Mutations in an antibody Fv modelled against a Clostridiaceae HEAT repeat protein

The starting design was an antibody Fv that lay across several helices of a HEAT repeat domain-containing protein from Clostridiaceae bacterium. All structures and effects on binding described here were computed, not measured.

Target: MFAVTVQKVEKWAQKKKINKLISKGLSSDNKEVRIAAISALGKCGDESAMHQLIGLLRDPDADIRCAVVEALGTMANPRSLEFVKQAMNNESDEKVREKAKWAVNQIREKIAKIEKE

Starting design: VH: EVQLQESGPSLVKPSQTLSLTCSVTGDSITNYFWSWIRKFPGNKLEYMGYILPNGTTNYHPSLKSRISITRDTSKNQYYLQLNSVTTEDTATYYCASGFPDVWGAGTTVTVSS VL: DIVLTQSPATLSVTPGDSVSLSCRASQSVGILLHWYQQKSHESPRLLIKYAKKLESGIPSRFSGSGSGTDFTLSINSVETEDFGMYFCQQSSTFPFTFGGGTKLEIK

Numbering is sequential along each chain; binder residues are marked VH or VL, and unmarked residues belong to the target. The VH loops covered Ser48 to Gly55 and reached Arg79 and Phe83, while VL met Asn77 to Phe83 and the C-terminal stretch from Ile111.

Step 1 was VH F33Y + VL I31R. VH Phe33 had rested against His51 and Phe83, its backbone hydrogen-bonded to His51, and VL Ile31 against Pro78, Ile111, Ile114 and Glu115. The pair was predicted to destabilize the complex severely and was dropped. No reliable pose emerged. Either added polar group may have clashed with its largely nonpolar surroundings.

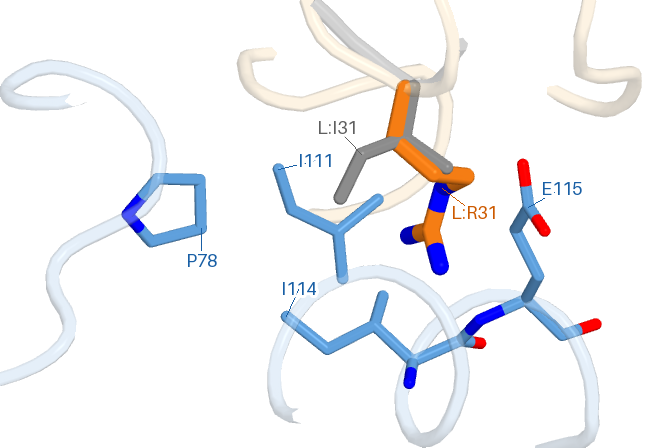
VL I31R, overlaid on the earlier pose, near Pro78, Ile111, Ile114 and Glu115, with the old side chain gray, the new one orange and target residues blue. Each close-up shows one of several predicted models, with close polar atoms joined by dashes; the text follows the consensus of the predictions, so the two can differ.

Step 2, VH N54D, changed a CDR-H2 asparagine that hydrogen-bonded to the Gly55 backbone. It was predicted to be harmless, but without a gain it was not kept. Aspartate still touched Gly55 but lost the bond, which apparently contributed little.

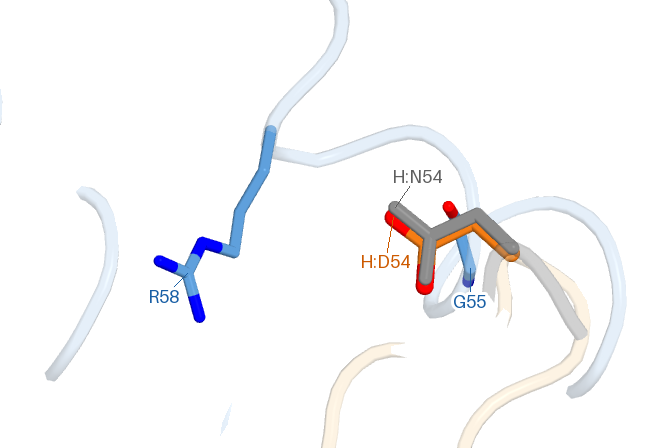
VH N54D beside Gly55 and Arg58.

In step 3, VH N31R replaced a CDR-H1 residue whose backbone bonded to Gln52. This mutation was predicted to stabilize the complex and gave a new running best. Arginine kept that bond and added hydrogen bonds to Asn19 and Ser48 and a salt bridge to Asp46. Its length and charge probably let it engage polar groups beyond the reach of asparagine.

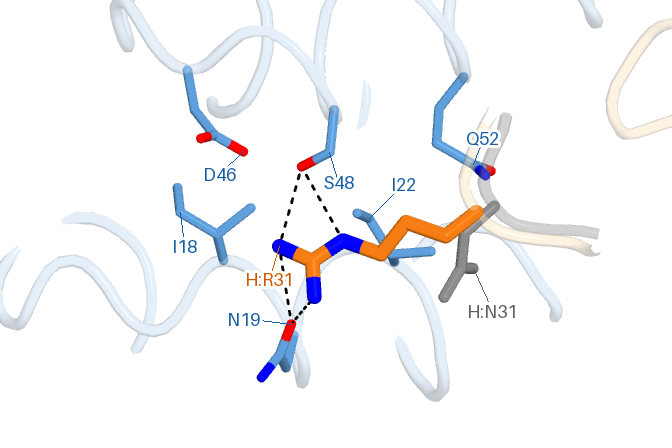
VH N31R with Asn19, Asp46, Ser48 and Gln52.

Step 4 introduced VL F94P in CDR-L3, where the backbone had hydrogen-bonded to Glu82. Predicted to be harmful, it was discarded. Proline lay against Glu82 without the bond, and contacts elsewhere with Gly55, Arg79 and Leu81 disappeared. Proline has no backbone NH to offer a carboxylate, a likely cause of the loss.

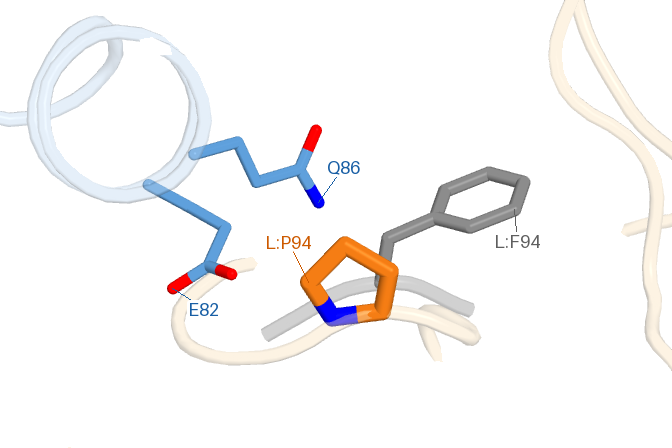
VL F94P near Glu82 and Gln86.

Step 5, VL T93H, altered the neighboring threonine, which only grazed Glu82. Predicted stability hardly moved, and threonine stayed. Histidine merely brushed Glu82 and Lys85, suggesting a position too peripheral to matter much.

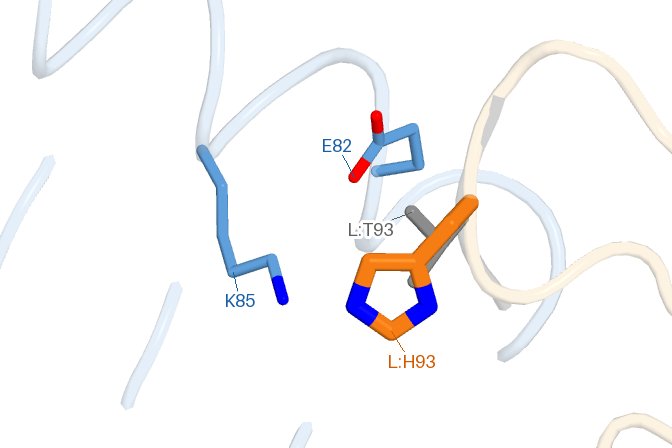
VL T93H near Glu82 and Lys85.

In step 6, VH D101E lengthened a CDR-H3 acid that formed a salt bridge with Arg79 while sitting near the like-charged Glu47. The change was predicted to destabilize the complex and was rejected. Glutamate bonded to His51 instead of Arg79 and remained close to Glu47. The extra methylene seemingly cost the favorable charge pairing without relieving the repulsion.

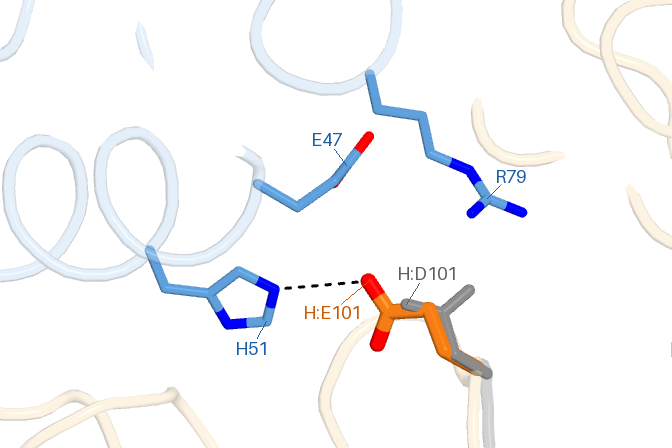
VH D101E among Glu47, His51 and Arg79.

Step 7 was VH F99L, at a CDR-H3 ring nestled against Met50, Arg79 and Phe83. The prediction was that it would be very harmful, so phenylalanine remained. Leucine touched Arg79 and Phe83 but not Met50. A smaller, branched side chain probably could not fill the space as a flat ring did.

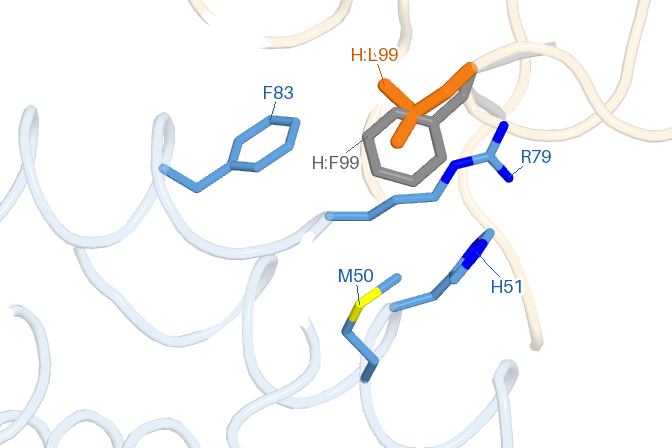
VH F99L with Met50, His51, Arg79 and Phe83.

Step 8, VL G30L, added a side chain to a CDR-L1 glycine in marginal contact with Glu115. It was predicted to be helpful and joined the running best. Leucine settled against Ile111, presumably burying hydrophobic surface that glycine had left open.

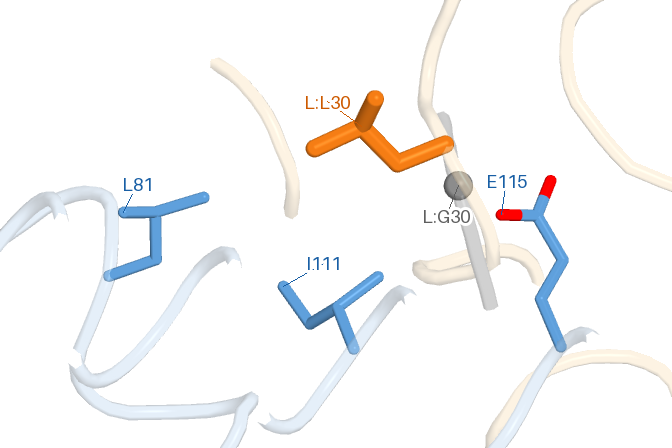
VL G30L near Leu81, Ile111 and Glu115.

Step 9 made VH T56N at a CDR-H2 position with no consistent target contact. The predicted effect was neutral, and the mutation was set aside. Asparagine only skimmed Arg58, likely too loosely to contribute.

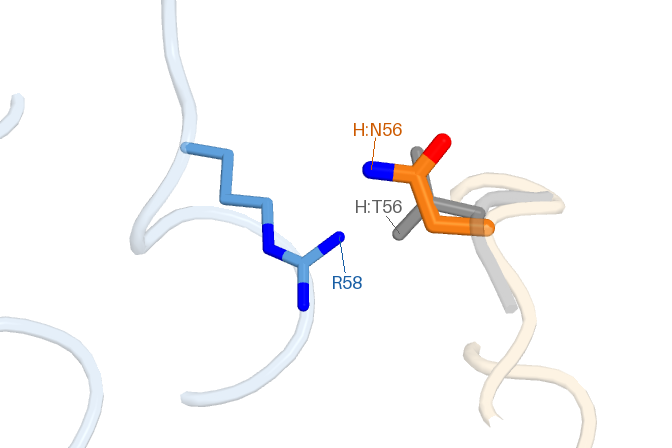
VH T56N near Arg58.

Step 10 combined VH F33T + P53Q. VH Phe33 had contacted His51 and Phe83, and VH Pro53 had lain against His51 and Gln52. Together they were predicted to destabilize the complex, and neither was kept. Threonine hydrogen-bonded to His51 but left Phe83, glutamine bonded to the Gln52 backbone, and VH Arg31 lost Ser48. The new polar bonds may not have repaid the lost aromatic packing, although neither mutation was tested alone.

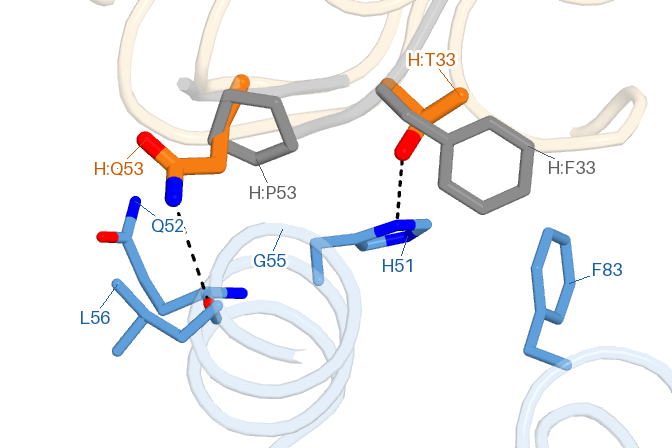
VH F33T + P53Q with His51, Gln52, Gly55 and Phe83.

In step 11, VL S92A removed the hydroxyl from a CDR-L3 serine at the fringe of Glu82 and Lys85. It was predicted to be harmless but no improvement, and serine stayed. Alanine remained in faint contact with Glu82, so the hydroxyl seemed dispensable.

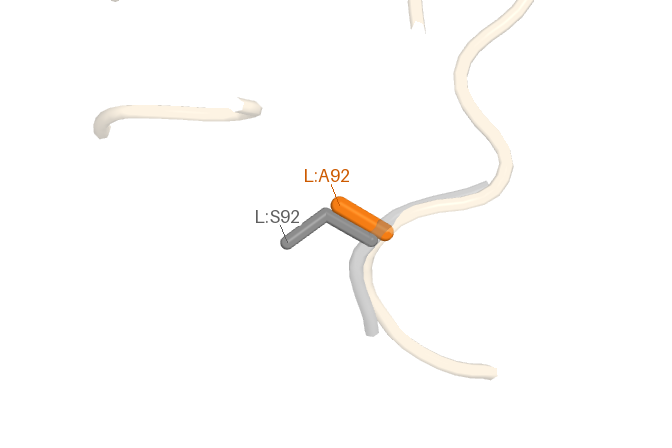
VL S92A, with no target residue close enough to be drawn.

Step 12, VH Y50D, replaced a CDR-H2 ring that leaned on Phe83. Little change in stability was predicted, and the running best stood. Aspartate made no lasting contact, but VH Asn58 gained a hydrogen bond to Arg58 and VH Phe99 met His51. These gains may have offset the loss, or the tyrosine may have contributed little.

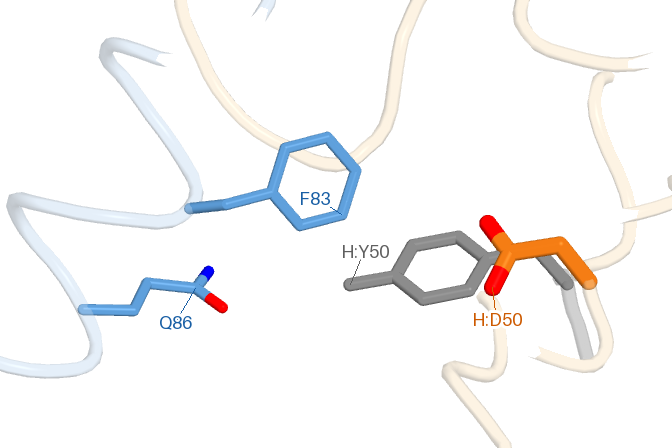
VH Y50D near Phe83 and Gln86.

Step 13 paired VH N54D + VL S91L. The asparagine had touched Gly55 and bonded to its backbone, and the CDR-L3 serine had scarcely reached Glu82. The combination was predicted to stabilize the complex, and both mutations were carried forward. Aspartate stayed against Gly55, leucine made only slight contact with Glu82, and VH Thr56 gained a hydrogen bond to Arg58. VH N54D alone had been neutral in an earlier background, but VL S91L was never isolated, and its contacts did not explain the gain.

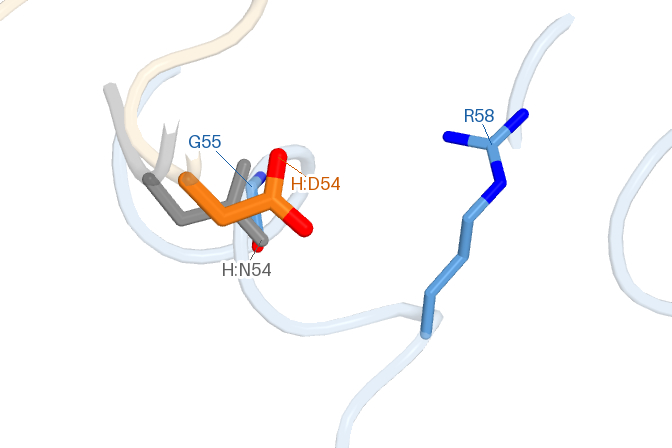
VH N54D, from the paired mutation, beside Gly55 and Arg58.

In step 14, VH P53K changed a proline that now rested on Gly55. It was predicted to make no real difference and was not retained. Lysine hydrogen-bonded to Gln52, while VH Asp54 lost Gly55 and VH Thr56 lost its bond to Arg58, plausibly an even trade.

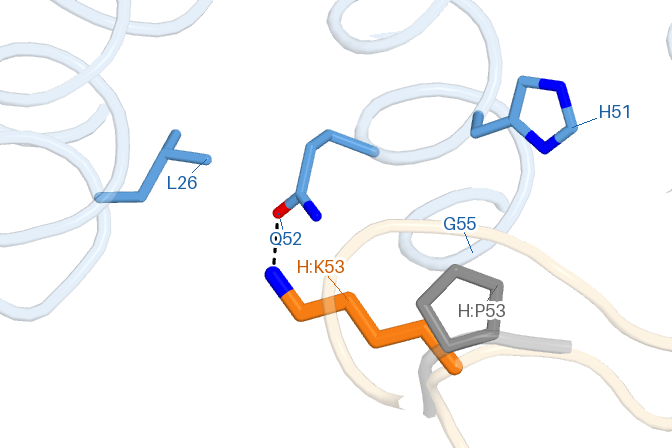
VH P53K with His51, Gln52 and Gly55.

Step 15 was VH P53I + VL F96Y, altering the same proline and a CDR-L3 ring set against Glu82 and Phe83. The pair, predicted to be neither helpful nor harmful, was left out. Isoleucine met His51 and Gln52, while tyrosine bonded to Glu82 but no longer lay against Phe83. Gains and losses across the interface appeared to cancel.

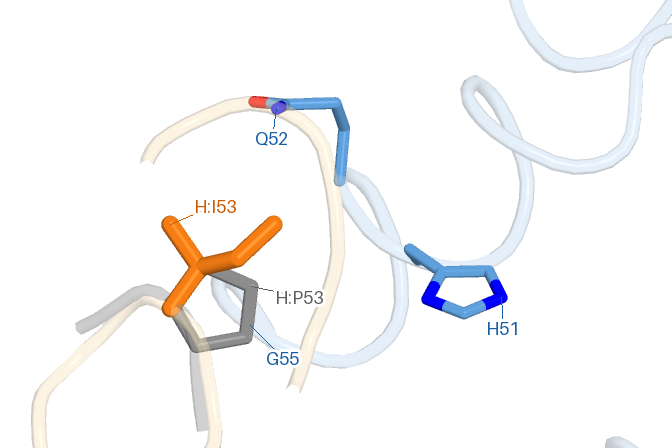
VH P53I with His51, Gln52 and Gly55.

Step 16 applied VH G98W + F99Y to CDR-H3, where glycine had grazed His51 and phenylalanine had contacted Met50, Arg79 and Phe83. These mutations were predicted to destabilize the complex greatly and were discarded. Tryptophan lay against Arg79 and Phe83, with a backbone bond to Arg79, and tyrosine retained only Arg79. The added bulk may have displaced the VH 99 ring. As in step 7, losing Met50 accompanied a large drop, though here the cause could not be assigned to either mutation.

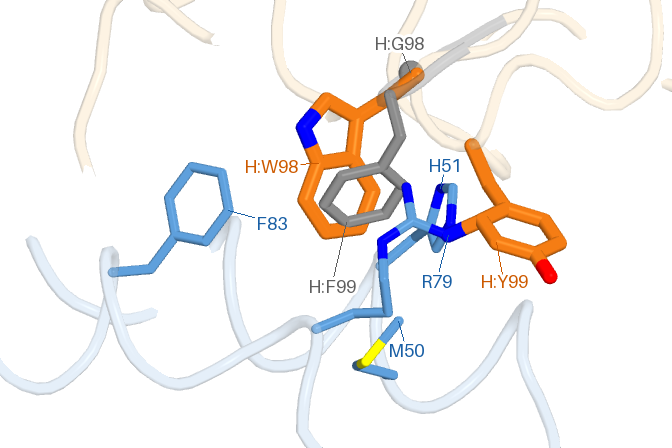
VH G98W + F99Y with Met50, His51, Arg79 and Phe83.

The overall best design came from step 13 and carried VH N31R + N54D and VL G30L + S91L. It was predicted to form a far more stable complex than the starting design, with a confidently modelled interface. In that model VH Arg31 kept its bonds to Asn19 and Ser48 and touched Ile22, but the Asp46 salt bridge was absent.

Final design: VH: EVQLQESGPSLVKPSQTLSLTCSVTGDSITRYFWSWIRKFPGNKLEYMGYILPDGTTNYHPSLKSRISITRDTSKNQYYLQLNSVTTEDTATYYCASGFPDVWGAGTTVTVSS VL: DIVLTQSPATLSVTPGDSVSLSCRASQSVLILLHWYQQKSHESPRLLIKYAKKLESGIPSRFSGSGSGTDFTLSINSVETEDFGMYFCQQLSTFPFTFGGGTKLEIK

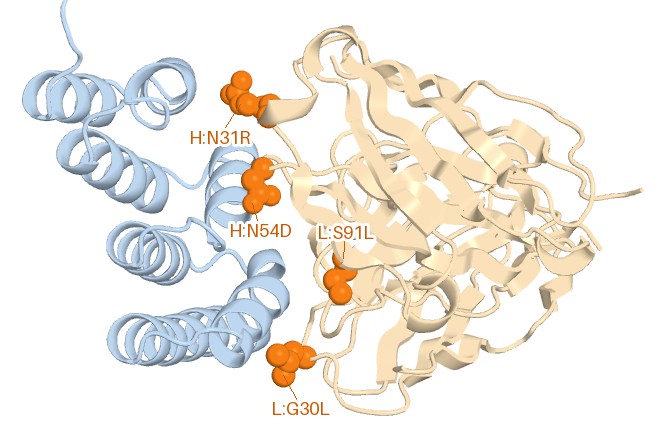
The whole final complex, with the target pale blue, the binder pale orange and side chains that differ from the start as orange spheres.

For this target, the predictions favored a core with phenylalanine at VH 99 against Met50, Arg79 and Phe83, a short acid at VH 101 paired with Arg79, and a backbone at VL 94 able to bond to Glu82. Around it they favored arginine at VH 31, reaching Asn19 and Ser48, and leucine at VL 30, covering Ile111. Support for VH Asp54 with VL Leu91, and for keeping VH Phe33 and VL Ile31, came only from paired mutations. VH 50, 53 and 56 and VL 92 and 93 tolerated some substitution without gain. The predictions argued against shrinking or crowding the VH 99 ring, lengthening the VH 101 acid, placing proline at VL 94 and, more tentatively, trading core hydrophobic contacts for polar ones.